The target is an anti-anti-sigma factor from Mycobacteriaceae. Its binding site combines a strand, a segment near the N-terminus, and a helix with its following loop.

Target sequence: MGITARIPAPKSPFRYGNPAIDCAGAEVHTRCRQLASVMSVTGVVDEHNVECLAERARHCVIPEKAFILDLTAVTAFAKAGVDLLDAIDQACYDRGVEWSLVAGDAIAHALIAHTEDPQLPITRSVAEALHHFSDVVDERRRLLPILTKSA

The starting design is a 91-residue minibinder: MRVLEYTENYAELEAEGIEVTERREGDMVIINVRYRGVIYRQEEERKLLSEDTFVYFAVQRLINDLGLKDEEEIERLRRVLREAFRRMMAR

Co-folded model of the target and the binder:
């Protein structure tokens, strides 16, 4: 942070650093890519950290951009972690944000088992999710000059 | 537009209360916009950067977080951010 201590009220610093945040057994690294906010989780998702992770996710959902939950570095995902997915889905719904759930094979199987939803859409990589959102933004931007040129 | 720093890997520009920094780390470009206490931050591969997309998202964040409604203020933000982007990418 390029501004002083953030303990009582965290604010983004003037000169951006991208520090990882610790949520009891999980490390969260947030990247605001041009097309989407990407929340990458490393470690374990369970009942001890799910509320911390959900709170961080709510702060990362930006009304203007898509959101990506990146679980590719997660090593274990407990059933209690489904509350994180529910929190993200609610935050994205409330703000009109499309989001993608990214996970490798082992975690994808755990997610399907915990949610009992074989139709749960899981994308295999952040790059694949970004490519999807690039198509969406290109379409929206193609229409935008029509909508904004009236001035 | 004031140029506060302008090196190969870092630029800091200011105009009309809008502060813009750009830092390069390998292929990644990190852009930070600050205006009236609100910060818009993005990072992206240089080859994927788009001026129009940058200005669109930066301005939308500022509108949303500050409740901006003055069309002259908003258009001024767009102009400053386009100029800043062009200067940063000219390096």

All structures and binding effects here are computed predictions, with no laboratory measurement behind them. Each variant is made from the best design so far, called the parent, and compared with it.

## R41Y

Binder Arg41, on the fifth strand, only grazes target Tyr16 and Cys32. What does tyrosine do here?

R41Y is predicted to bind better and becomes the parent. The ring rests against target Cys32, plausibly giving a fuller nonpolar contact, and binder Arg23 reaches target Arg15.

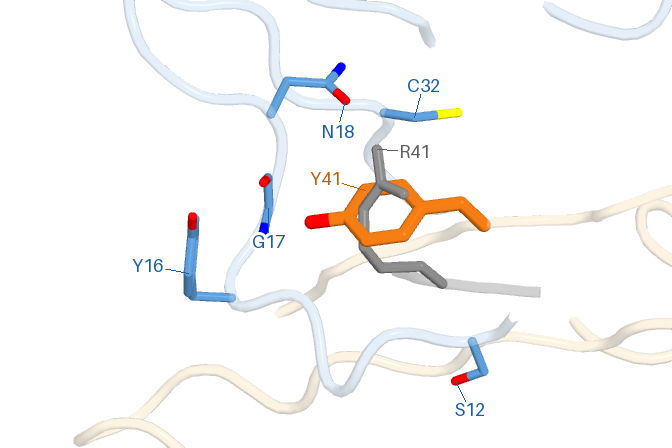
R41Y, with the old side chain gray, the new one orange, and target residues including Tyr16 and Cys32 blue. Dashes in these pictures mark polar contacts in a single prediction; the description keeps to bonds found in a majority of the models.

## S50D

Ser50, in a binder loop, makes a backbone hydrogen bond to target Gln34. Does swapping its side chain for aspartate matter?

S50D is superior by the score and is kept. The bond persists while the pose shifts, and binder Tyr41 replaces Arg23 against target Arg15. Negative charge may suit this arginine-rich target, though Asp50 shows no new partner.

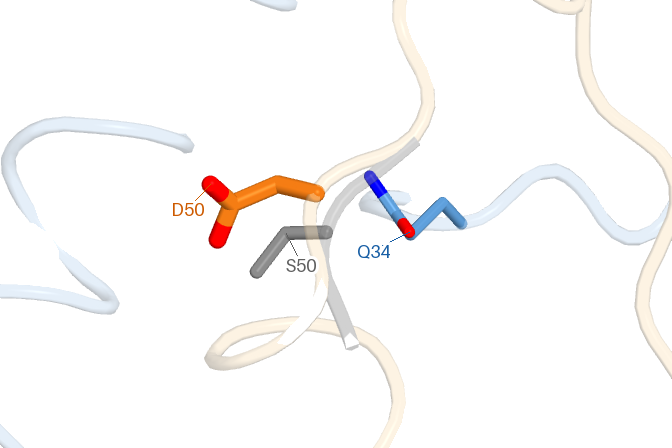
S50D beside target Gln34.

## T21A/Y41R

Binder Thr21, on the third strand, has no lasting contact, while Tyr41 lies against target Arg15, Tyr16 and Cys32. How does T21A/Y41R fare?

The pair is predicted to bind better, and both mutations carry forward. Ala21 makes no steady contact, and Arg41 meets target Asn18. In a shifted pose, binder Tyr40 gains target Cys32 and Ile62, and binder Tyr56 hydrogen-bonds to target Glu64. This rearrangement may explain the gain, but neither mutation can be credited alone.

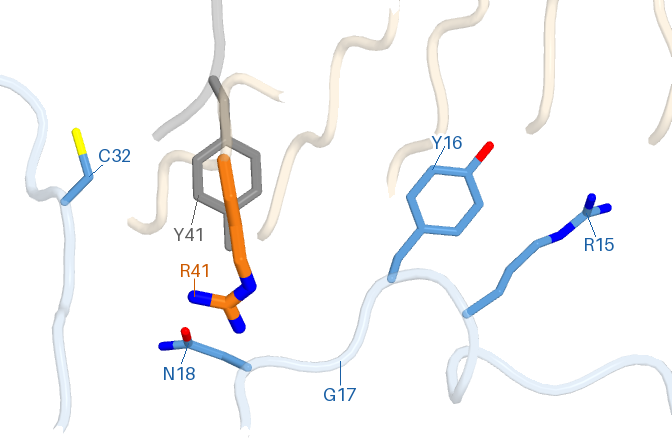
Y41R near target Arg15, Tyr16, Asn18 and Cys32.

## Y56N/R61F

On the binder's first helix, Tyr56 hydrogen-bonds to target Glu64, while Arg61 bonds to the backbone of target His59 and touches Ile62. What follows from Y56N/R61F?

The variant is far inferior by the score, so the parent stays. Asn56 has no lasting partner, Phe61 only brushes the target, and the pose moves. Losing both hydrogen bonds probably hurts, though the two effects cannot be separated.

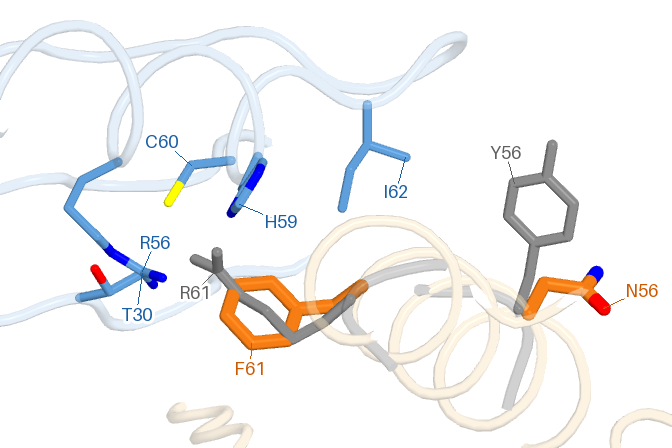
Y56N/R61F near target Thr30, His59 and Ile62, with the old binder overlaid on the new pose.

## R41E

Binder Arg41 rests against target Asn18. What if R41E reverses its charge?

This variant is predicted to bind far worse and is dropped. Glu41 still touches Asn18, but the binder shifts, losing Tyr40's contact with target Ile62 and Arg61's bond to target His59. The damage seems to spread through the pose.

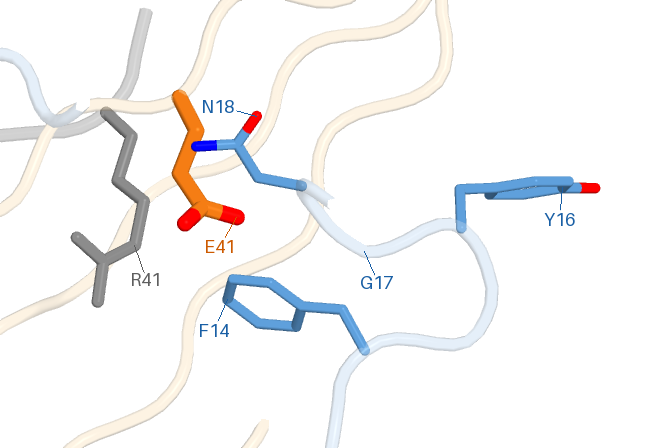
R41E with target Phe14, Tyr16, Gly17 and Asn18.

## D50S

Binder Asp50 now has a salt bridge to target Arg141 as well as its backbone bond to Gln34. Can serine stand in?

By the score, D50S is inferior, and aspartate stays. Serine preserves the backbone bond but cannot form the salt bridge, which likely accounts for the loss in this parent.

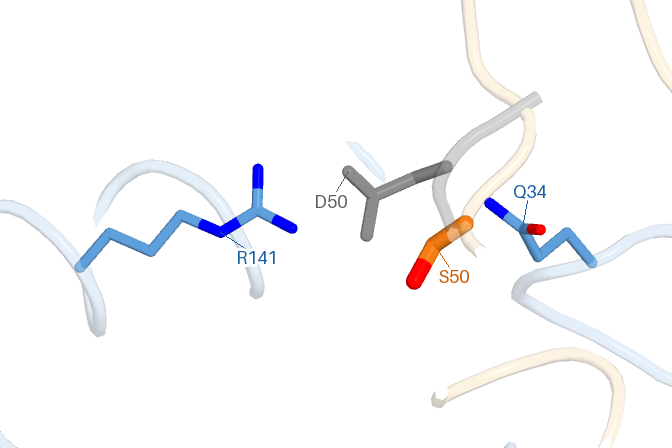
D50S with target Gln34 and Arg141.

## Y56R/F57L

Binder Tyr56 bonds to target Glu64, and its helix neighbor Phe57 lies against target Glu64 and Lys65. Where does Y56R/F57L lead?

It is predicted to bind much worse, and neither mutation is kept. Arg56 forms a salt bridge with Glu64, and Leu57 touches target Cys32 and Lys65. However, the pose shifts and binder Tyr40 loses target Ile62 and Lys65. A new charge pair apparently need not repay disruption elsewhere.

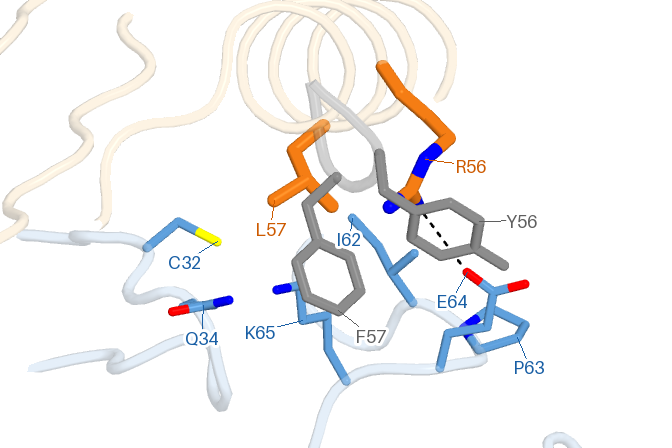
Y56R/F57L facing target Cys32, Ile62, Glu64 and Lys65.

## M28F/F57Q

Binder Met28, on the fourth strand, skims target Arg33, while Phe57 still meets target Glu64 and Lys65. What comes of M28F/F57Q?

Superior by the score, this variant becomes the parent. Phe28 settles against Arg33, and Gln57 hydrogen-bonds to target Lys65 and the Gln34 backbone. The pose shifts, bringing binder Glu5 and Tyr10 to target Arg15. Aromatic rings pair well with arginine and amides suit exposed backbone, so either mutation could contribute.

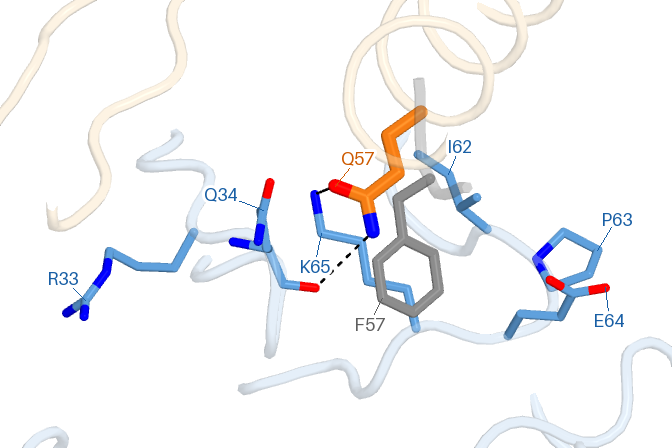
F57Q among target Arg33, Gln34, Glu64 and Lys65.

## Y40M

Binder Tyr40, on the fifth strand, covers target Cys32. Will methionine serve as well?

Y40M is predicted to bind far worse, so tyrosine remains. Met40 makes no steady target contact, although its strand neighbors gain some. The broad, rigid ring probably fills space that a flexible chain does not.

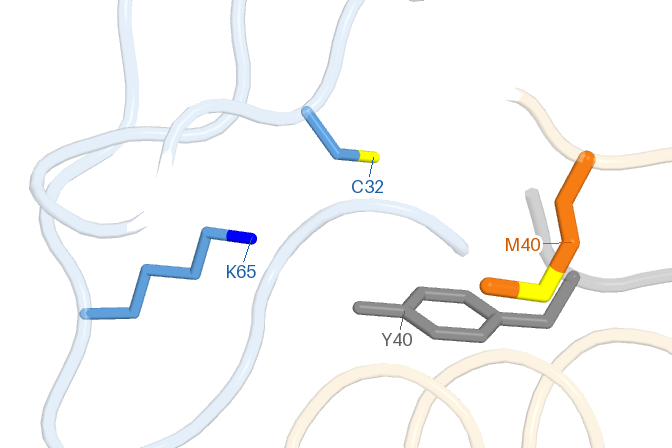
Y40M near target Cys32 and Lys65.

## Q57W

Binder Gln57 hydrogen-bonds to target Lys65 and the Gln34 backbone. How does tryptophan compare?

Q57W proves far inferior by the score and is set aside. Trp57 touches Lys65 but makes neither bond, and binder Tyr56 loses target Ile62 and Pro63 as the pose changes. The large ring may displace the helix.

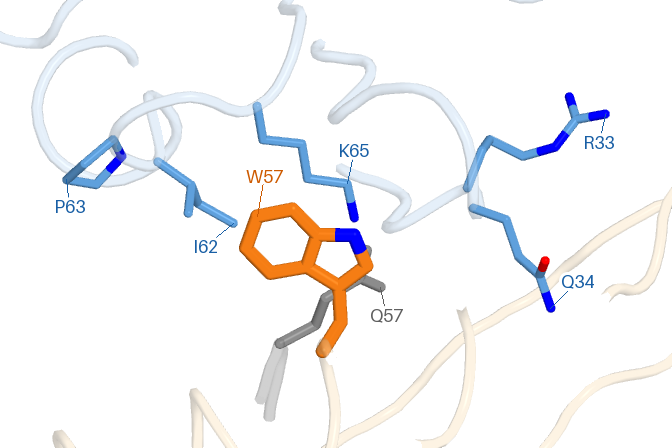
Q57W with target Gln34, Ile62, Pro63 and Lys65.

## D50S in a different parent

Binder Asp50 now makes only its backbone bond to target Gln34. What does D50S do in this setting?

It is predicted to bind about as well, and the parent is retained. Ser50 scarcely reaches Gln34 and binder Gln57 loses its hydrogen bonds, but binder Arg41 pairs with the backbone of target Cys32. With no salt bridge to lose, the charge may matter less here.

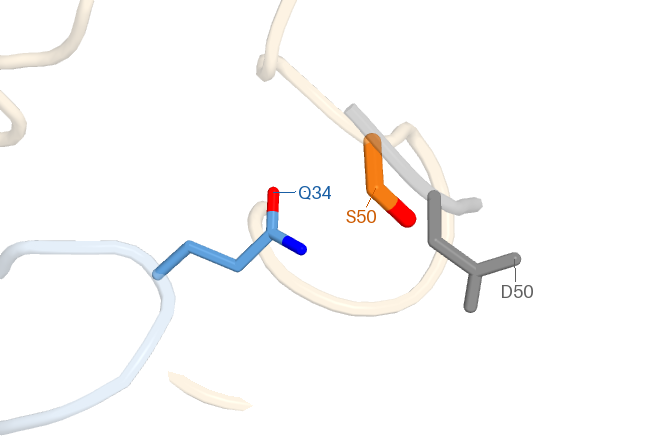
D50S next to target Gln34.

## D65E

Binder Asp65, on the first helix, hydrogen-bonds to target His59. Does the longer glutamate change anything?

D65E is roughly level by the score and is not adopted. Glu65 keeps the bond, leans on His59 and adds a salt bridge to target Arg56. The cost of ordering and desolvating the longer chain may offset these contacts.

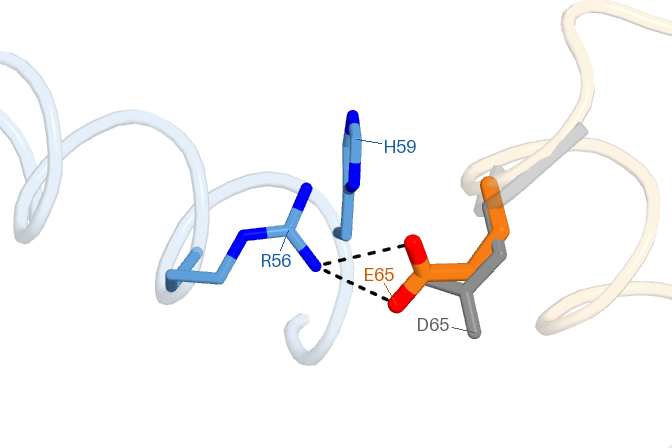
D65E alongside target Arg56 and His59.

## Q57M

Binder Gln57 still bonds to target Gln34 and Lys65. What happens when methionine replaces it?

Q57M is predicted to bind better and is carried forward. Met57 gives up the hydrogen bonds and nestles against target Cys32, Ile62 and Lys65, while binder Asn32 gains a bond to the target's Gly17 backbone. A slender nonpolar chain seems to fit this patch better than an amide or a bulky tryptophan.

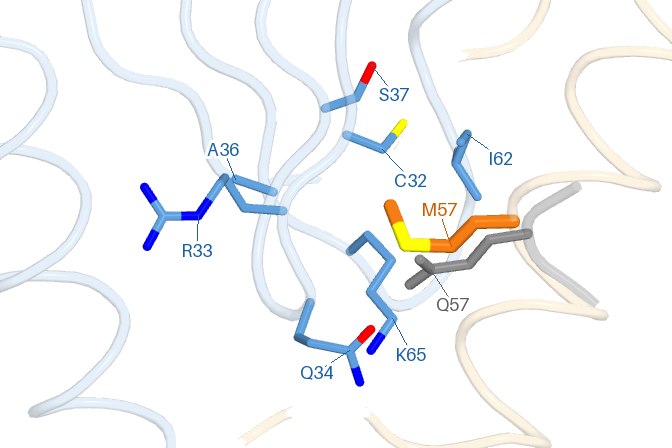
Q57M surrounded by target Cys32, Gln34, Ile62 and Lys65.

## L4A/R41M

Binder Leu4, on the first strand, has no steady target contact. Arg41 touches target Asn18 and Arg31, bonds to the Gly17 backbone, and pairs backbone to backbone with Cys32. What is the effect of L4A/R41M?

The variant is inferior by the score and is discarded. Ala4 remains out of contact, and Met41 keeps everything except the Gly17 bond. Binder Glu5 also loses its salt bridge to target Arg15. Either the missing bond or a loosened binder sheet could be responsible.

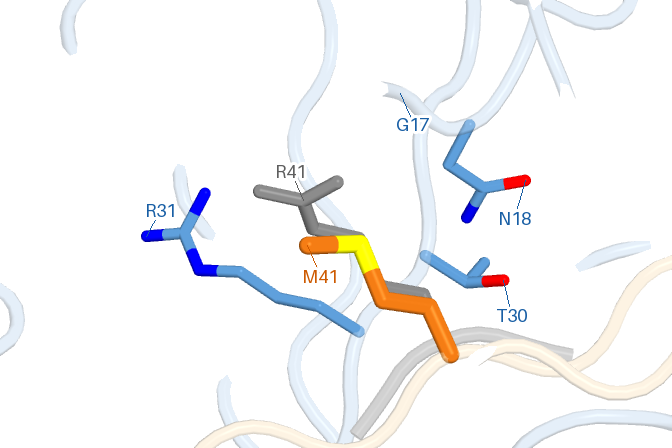
R41M beside target Gly17, Asn18, Thr30 and Arg31.

## D50Y

Binder Asp50 now only brushes target Gln34. How does tyrosine do in this loop?

D50Y is predicted to bind far worse, and the parent stands. Tyr50 also hardly meets Gln34, yet the pose shifts and contacts with target Phe14 and Arg15 are lost. The local contacts do not explain why.

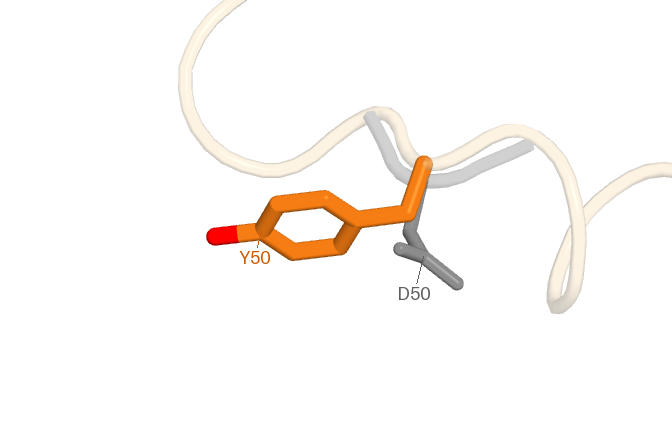
D50Y, with the old binder overlaid on the new pose and no target residue near enough to draw.

## What the predictions favor

The best design carries T21A/M28F/S50D/F57M and is predicted to bind far better than the start, with a confidently modelled interface.

Its sequence: MRVLEYTENYAELEAEGIEVAERREGDFVIINVRYRGVIYRQEEERKLLDEDTFVYMAVQRLINDLGLKDEEEIERLRRVLREAFRRMMAR

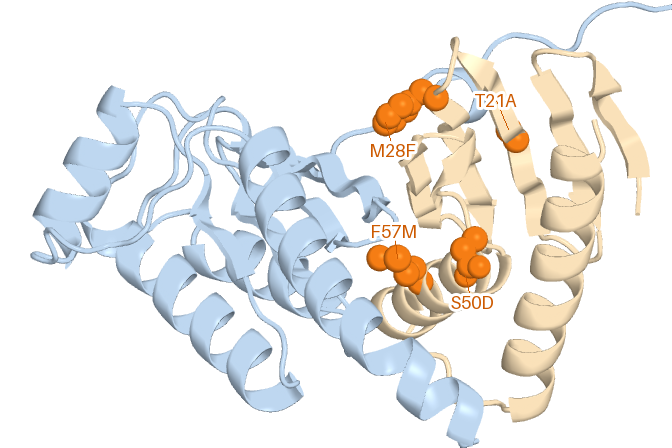
The final complex, with the target pale blue, the binder pale orange, and side chains that differ from the start as orange spheres.

The predictions favor a binder strand that pairs with the backbone of target Cys32 through positions 41 and 43, with Tyr40 covering that cysteine and Glu43 and Glu44 meeting target Arg31 and Arg33. Elsewhere on the binder's sheet, Glu5, Tyr10 and Glu12 gather around target Arg15, and Phe28 rests on target Arg33.

On the binder's helix, they favor flexible, nonpolar Met57, flanked by Tyr56 and Arg61, which both touch target Ile62 and bond to nearby backbone. Aspartate matches or beats serine at binder position 50, and either acid serves at 65. Arginine suits position 41 in the final pose, although tyrosine is preferred in the starting design.

The single mutations to avoid, by these predictions, are methionine at 40, glutamate at 41, tyrosine at 50 and tryptophan at 57.